The target is a WYL domain-containing protein from Bacillota, possibly just one domain of it: MPVNINFFRRSLCKNIFNAHQARWIRERTWHHSQQIEENPDGSLILTLKVSSLDAVKRWVMSFGAHAEVLSPPELQKEIKSDLQKMLQFYSN

The starting binder is a 116-residue nanobody: EVQLVESGGGQVETGGSLRLSCQASGSTSSIYRTAWFRQRPGKEREFVATINSAGTSTTYGSSVKGRFTISRDNAKSTVYLQMNSLKPEDTAVYYCYAIGEDGSSWGQGTQVTVSS

Backbone model:
Amino acid sequence: MPVNINFFRRSLCKNIFNAHQARWIRERTWHHSQQIEENPDGSLILTLKVSSLDAVKRWVMSFGAHAEVLSPPELQKEIKSDLQKMLQFYSN
Amino acid sequence: EVQLVESGGGQVETGGSLRLSCQASGSTSSIYRTAWFRQRPGKEREFVATINSAGTSTTYGSSVKGRFTISRDNAKSTVYLQMNSLKPEDTAVYYCYAIGEDGSSWGQGTQVTVSS
Repeated sequence: MPVNINFFRRSLCKNIFNAHQARWIRERTWHHSQQIEENPDGSLILTLKVSSLDAVKRWVMSFGAHAEVLSPPELQKEIKSDLQKMLQFYSN
Repeated sequence: EVQLVESGGGQVETGGSLRLSCQASGSTSSIYRTAWFRQRPGKEREFVATINSAGTSTTYGSSVKGRFTISRDNAKSTVYLQMNSLKPEDTAVYYCYAIGEDGSSWGQGTQVTVSS
């Protein structure tokens, strides 16, 4: 039986950090695959090539509103769903 | 690829208003953020305002906050900069800048001149 090679695919995950957070992000290597694009407004795009989005989701969400996932759409959808549920915890 | 065309520049008196437009064409659905920059005479380009693709998050440079408003109309692939209470120091070439999946793009710029 052939192994499904999609089982080992890596996903390209793009994240943008606002100028505030970007000052700290550029100071560390977060992942060996990371690629950084610095923007003239002080924001920063950090791209990762990963086999699992779970760890990236937890990591990016730890920055709160200072970080936005630009791709992939699957990760954006998961974060949106989680945030909608979390908002209900803090709504009157 | 995304192409950006600015319009709406011109001459206006101190205290006046102008609205700049940045119309995008090409791969416009891949734009993540659009920004305005300006280059005043003898100065480096400086940040003015930015807006995300959904139009829900905006940030302004300190010198324009409260006077300028960035907005967007996604049906027209257009981002606007409403400039109110204009001052002579707002005289500059204003540039549209887009950050997208395929990289970033600059427009050609539009001149704004504020006379005293």

The site combines strand residues of the target, including K14, I16, N39, E68 and L70, with a loop carrying P40 and D41. The nanobody initially meets it with CDR1, CDR3 and the framework aromatics F37, F47 and W106. Numbering runs sequentially along each chain, without an antibody scheme.

Every structure here, and every gain, loss or tie, is computed rather than measured. Each step changes the working design, the best nanobody so far.

## Step 1: Y32S, I99V, E101D

In CDR1, Y32 rests against target K14 and L70. In CDR3, I99 touches target N39, and E101 makes a backbone hydrogen bond to K14. Does shortening all three give a firmer predicted grip?

Result: No, a far weaker one. No reliable pose emerges, and the blame cannot be divided among the changes.

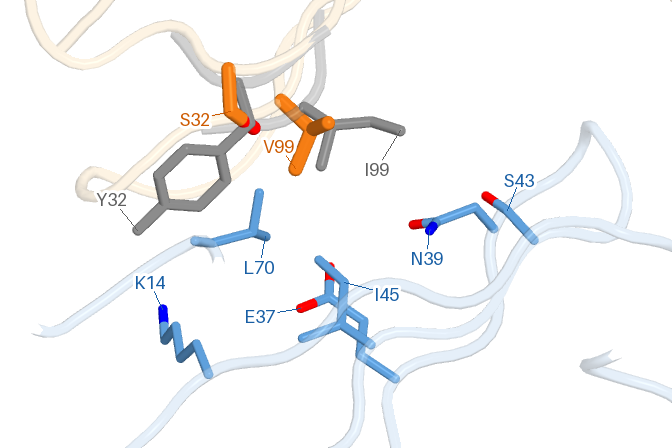
Y32S and I99V overlaid on the earlier pose near K14, N39 and L70, with old side chains gray, new ones orange and target residues blue. The close-ups each come from a single predicted structure, whose polar contacts are dashed; the discussion ignores those that don't recur across predictions.

## Step 2: Y32S, R33Y

Y32's neighbor R33 lies against target I16 and forms a salt bridge with E68. True or false: replacing both loosens predicted binding.

Result: True, by a wide margin, and the model finds no convincing placement. Giving up aromatic packing and a charge pair together may be too costly.

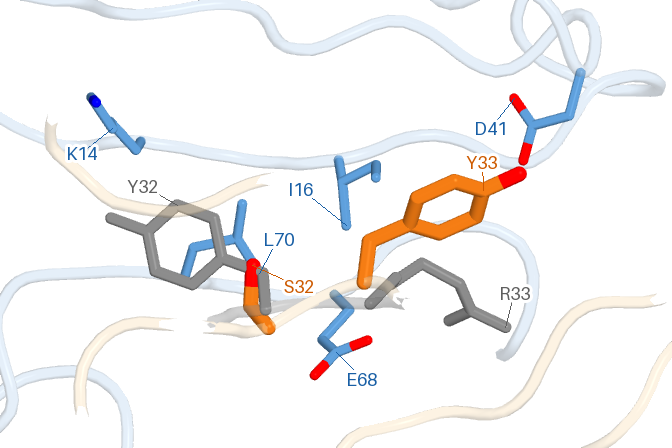
Y32S and R33Y overlaid on the earlier pose near target K14, I16, E68 and L70.

## Step 3: T28S, S53R, E101S

Neither T28 in CDR1 nor S53 in CDR2 makes lasting contact, while E101 has its backbone bond to target K14. Do these changes help or harm predicted binding?

Result: They help, and all three are kept. The pose shifts, and R53 takes over the salt bridge to target E68. R33 now pairs with target D41 and touches S43, and binder T50 hydrogen-bonds to D41. S28 and S101 make no stable contact, while F37 loses target D41 and W106 loses P40. Engaging both acids plausibly explains the gain, though no change is tested alone.

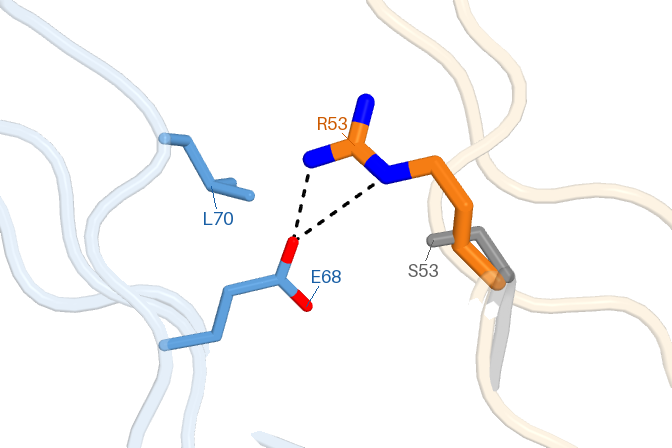
S53R near target E68 and L70, with the old binder overlaid on the new pose.

## Step 4: R33N

R33 now leans on target I16 and S43 and pairs with D41. Is asparagine worth pursuing here?

Result: Yes, it is predicted to bind better and joins the working design. N33 hydrogen-bonds to target D41 and S43. Binder Y32 gains contact with target I45, T59 with A19, and I99 with D41. A short amide probably suits this polar spot by bonding at close range and letting its neighbors approach.

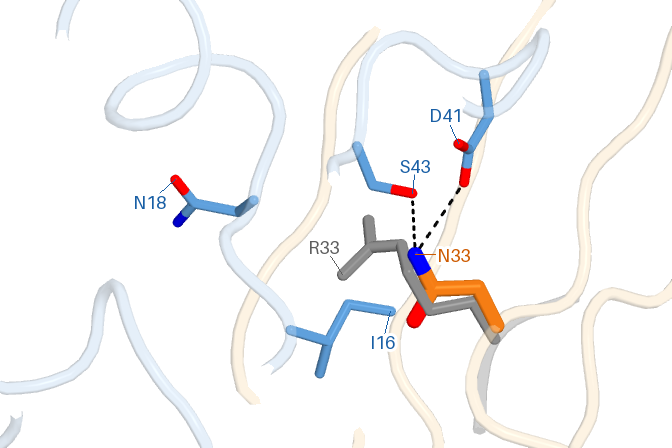
R33N among target I16, N18, D41 and S43.

## Step 5: S104T

S104 in CDR3 has no regular partner on the target. Does threonine make the modelled hold firmer?

Result: No, it is about as firm, so serine stays. T104 also makes no lasting contact, which likely leaves its extra methyl nothing to do.

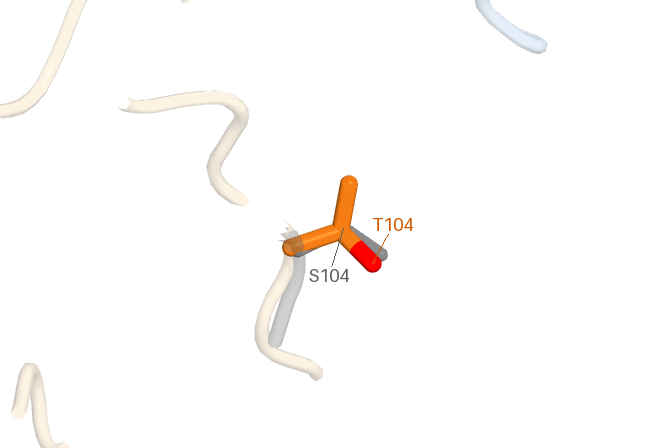
S104T, with no target residue close enough to show.

## Step 6: Y32S, I99V

Y32 now covers target I16, I45 and L70, and I99 touches N39 and D41. True or false: trimming both weakens predicted binding.

Result: False; it tightens, and both changes are kept. S32 still touches target I16 and hydrogen-bonds to E68, while V99 retains N39. Binder F37 regains target D41, R53 settles against E68, and S101 makes a backbone bond to K14. Binder N33, S57 and T59 lose their links to target S43, N18 and A19, respectively.

The smaller side chains may allow a closer fit. The same pair fared badly in step 1, alongside E101D and before the pose shifted, so context appears to matter.

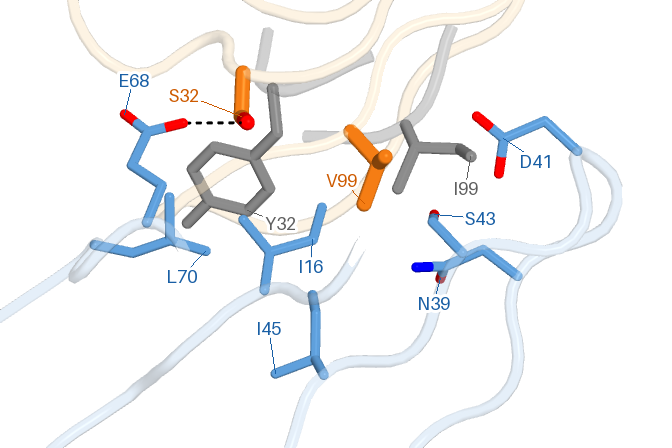
Y32S and I99V near target I16, N39, E68 and L70.

## Step 7: T34M, Y97F, G103F

Y97 sits against target P40, while T34 and G103 make no consistent contact. Do these greasier replacements help or harm?

Result: Neither, really; predicted binding is similar, and none is kept. F97 still covers P40, and M34 and F103 find no partner. Hydrogen bonds from binder N33 and S57 to target S43 and N18 return, and binder D102 pairs with K14, without a net gain.

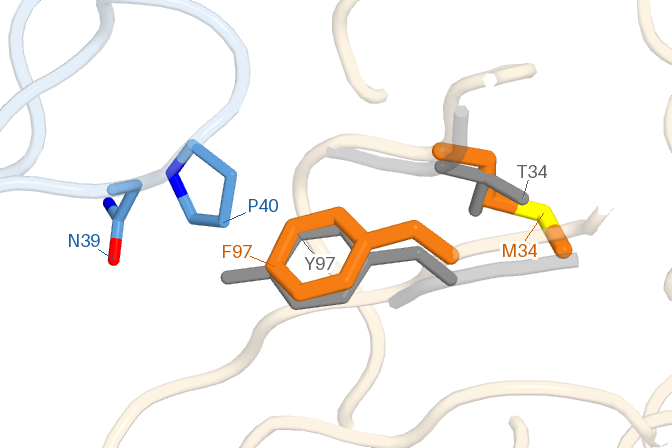
Y97F and T34M, shown with target N39 and P40.

## Step 8: S32M

S32 touches target I16 and hydrogen-bonds to E68. Is methionine worth pursuing?

Result: No, predicted binding is far worse, with no dependable pose. Methionine cannot donate serine's hydrogen bond, which may be the cost. Bulk alone is an incomplete explanation, since tyrosine fitted here earlier.

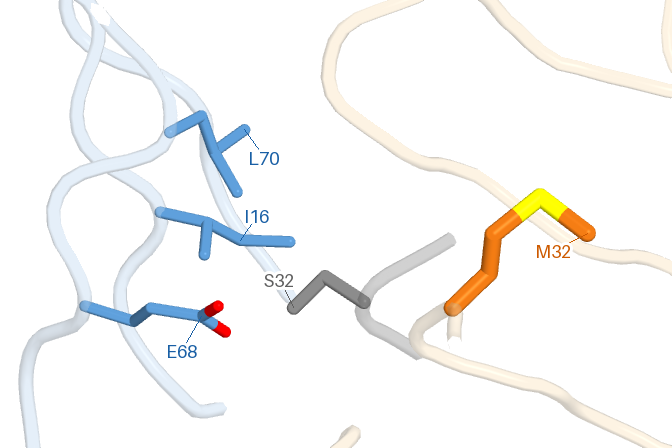
S32M overlaid on the earlier pose near target I16, E68 and L70.

## Step 9: N33R, V99T, G100W

N33 bonds to target D41, V99 touches N39, and G100 grazes K14, I45 and L70. Do these replacements hold the target more firmly in the model?

Result: No, far less firmly. R33 lies against target I16 and N18 without bonding to D41. T99 moves to I16, W100 only brushes L70, and binder S32 loses I16, though Y97 gains N39. Losing the D41 bond is a plausible cause, but tryptophan's bulk could also contribute.

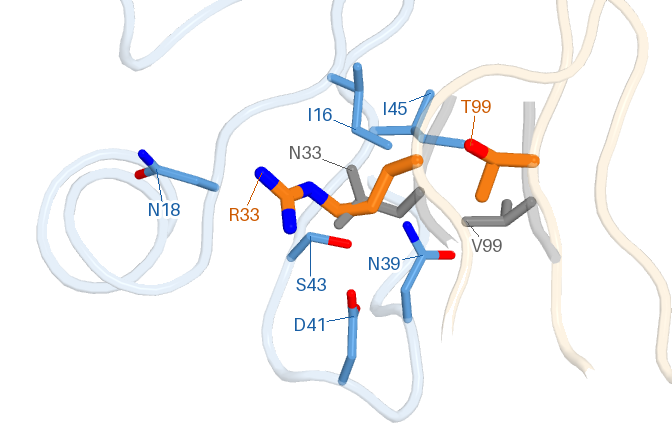
N33R and V99T near target I16, N18, N39 and D41.

## Step 10: S32D, N33T, G100I

S32 and N33 bond to target E68 and D41, and G100 skims the surface. True or false: this variant is predicted to bind less tightly.

Result: True, much less, and its placement is uncertain. Aspartate could repel E68, and threonine may fall short of D41, but neither is isolated.

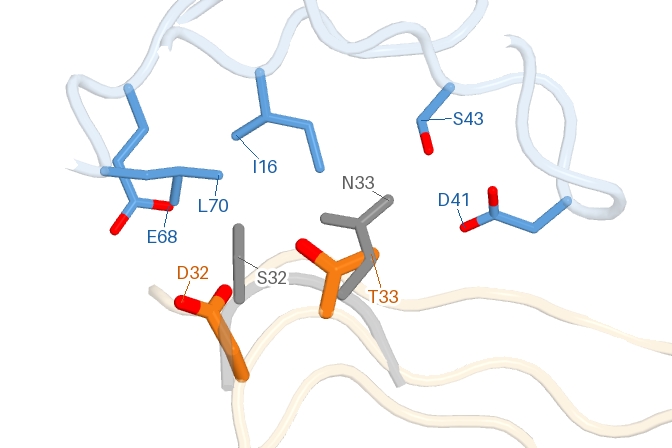
S32D and N33T overlaid on the earlier pose near target I16, D41 and E68.

## Step 11: R53A, V99L, S101D

R53 pairs with target E68, V99 touches N39, and S101 meets L70 and makes a backbone bond to K14. Do the changes help or harm predicted binding?

Result: They harm it greatly, leaving no trustworthy pose. Removing the E68 salt bridge is the obvious suspect, though the other changes may share responsibility.

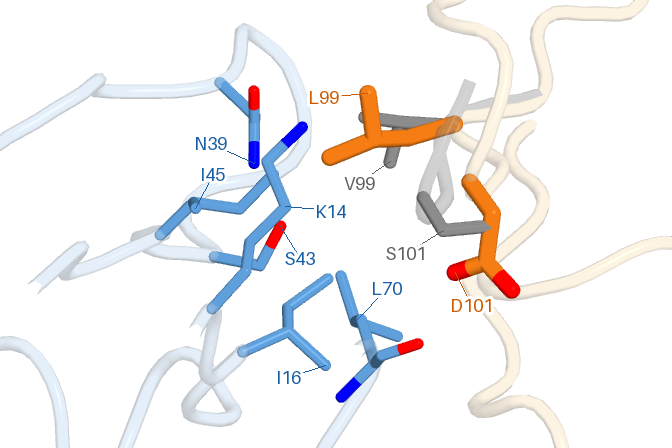
V99L and S101D overlaid on the earlier pose near target K14, N39 and L70.

## Step 12: S32T, Y97I, G100N

S32 contacts target I16 and E68, Y97 covers P40, and G100 lightly meets the strands. Is this variant worth pursuing?

Result: No, it is expected to bind far worse, and the model cannot place it reliably. Aromatic rings pack well on proline, so losing Y97 may matter, but the cause is unresolved.

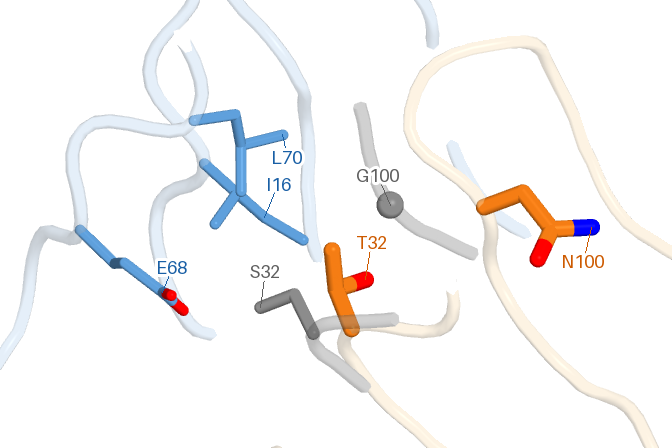
S32T and G100N near target I16, E68 and L70.

## Step 13: T50Q, S57P, G100Q

In CDR2, T50 nestles against target D41 and hydrogen-bonds to it, while S57 grazes N18. G100 makes only glancing contact. Is the predicted grip firmer with these changes?

Result: No, it is weaker. Q50 merely brushes target N18, A19 and D41, P57 touches H66, and Q100 skims L70. Binder N33 loses its D41 bond and V99 loses N39. New contacts from binder A35, N52 and Y97, to target D41, the A65 backbone and N39 respectively, apparently cannot replace the hydrogen bonds to D41.

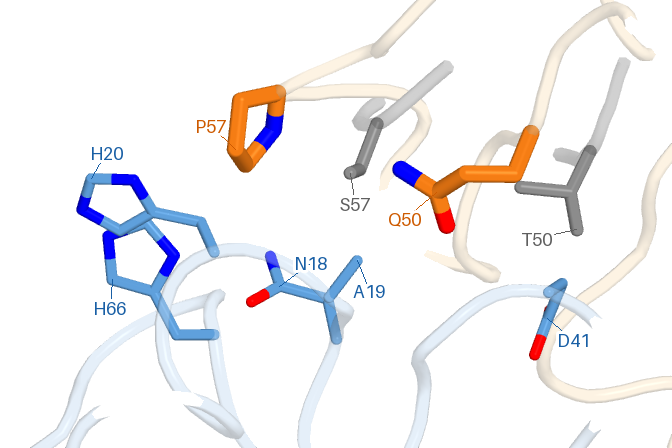
T50Q and S57P near target N18, A19, D41 and H66.

## Step 14: Y97F, G103F

Y97 rests on target P40, and G103 has no steady partner. True or false: two phenylalanines, this time without T34M, loosen predicted binding.

Result: True, sharply, and no credible pose remains. The comparison with step 7 suggests that M34 compensates for this pair, though the contacts do not show how.

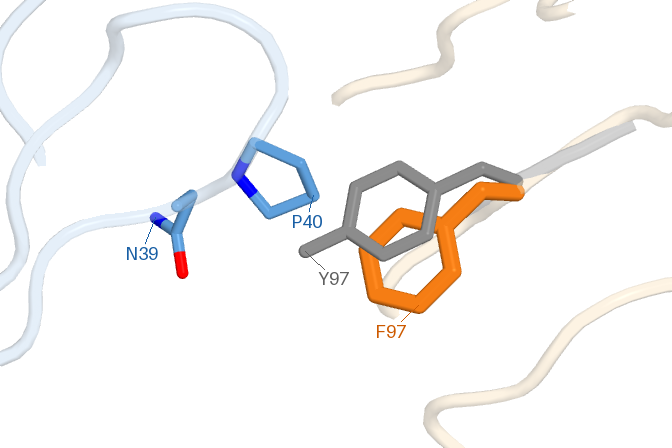
Y97F overlaid on the earlier pose near target N39 and P40.

## Step 15: G103F

Does replacing only G103, which holds no part of the target, help or harm predicted binding?

Result: It harms, though less than the pair did. F103 finds no partner, and binder F37 loses target D41. The effect is probably indirect, perhaps because CDR3 benefits from glycine's flexibility.

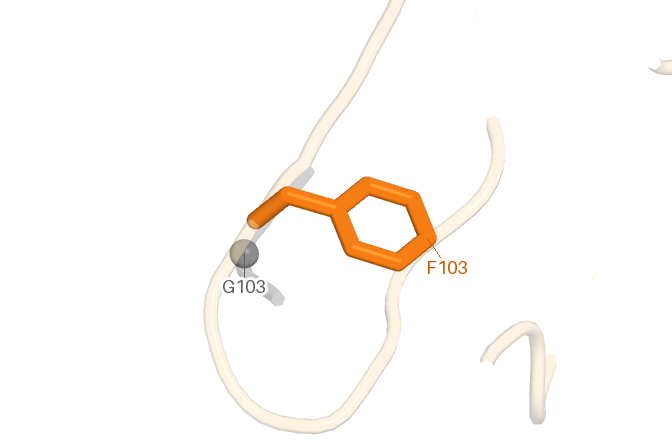
G103F, with no target residue near enough to draw.

## Step 16: Y97R

Y97 lays its ring on target P40. Is arginine worth pursuing here?

Result: No, modelled binding is far worse. R97 forms a salt bridge with target E37, hydrogen-bonds to N39 and touches P40. However, binder V99 moves from target N39 to I16, S32 loses I16, and F37 loses D41. The new bonds seem to come at the expense of the surrounding fit.

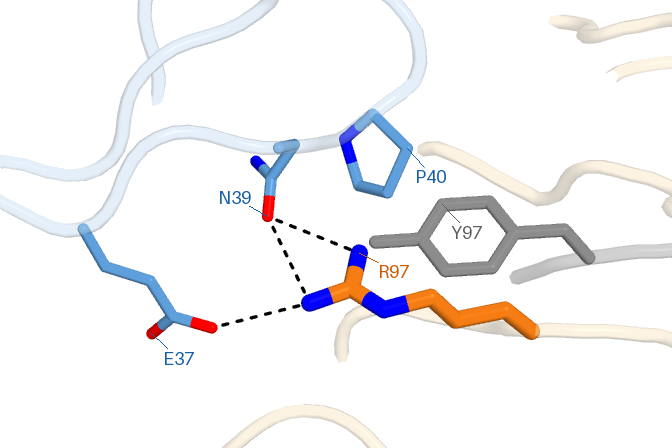
Y97R beside target E37, N39 and P40.

## What this target wants

The best design comes from step 6 and carries T28S, Y32S, R33N, S53R, I99V and E101S: EVQLVESGGGQVETGGSLRLSCQASGSSSSISNTAWFRQRPGKEREFVATINRAGTSTTYGSSVKGRFTISRDNAKSTVYLQMNSLKPEDTAVYYCYAVGSDGSSWGQGTQVTVSS

It is predicted to bind far better than the start, with moderate confidence in the interface.

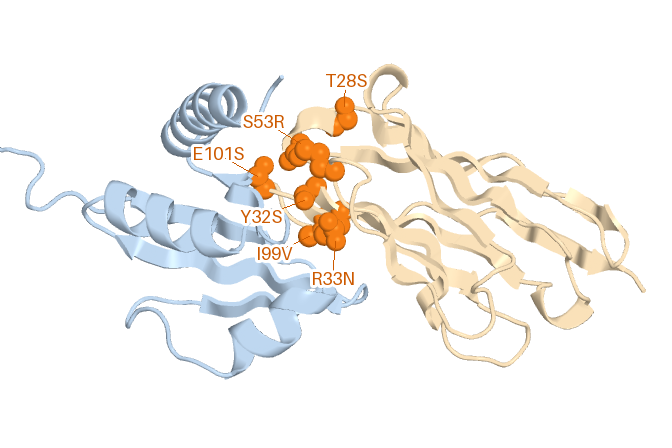
The final complex, with the target pale blue, the binder pale orange and the changed side chains as orange spheres.

The predictions favor a binder that engages two target acids. E68 takes a salt bridge from R53 and a hydrogen bond from the small S32. D41 takes hydrogen bonds from the short, neutral N33 and T50, with F37 and F47 packed alongside. Target P40 is covered by the aromatic F37 and Y97, N39 by the compact V99, and K14 and L70 are met by S101.

They disfavor methionine at binder position 32, arginine at 33 or 97, and phenylalanine alone at 103. Every variant replacing G100 also fares worse, although always with other changes. Above all, they favor preserving the fit around target D41 and E68 over adding contacts elsewhere.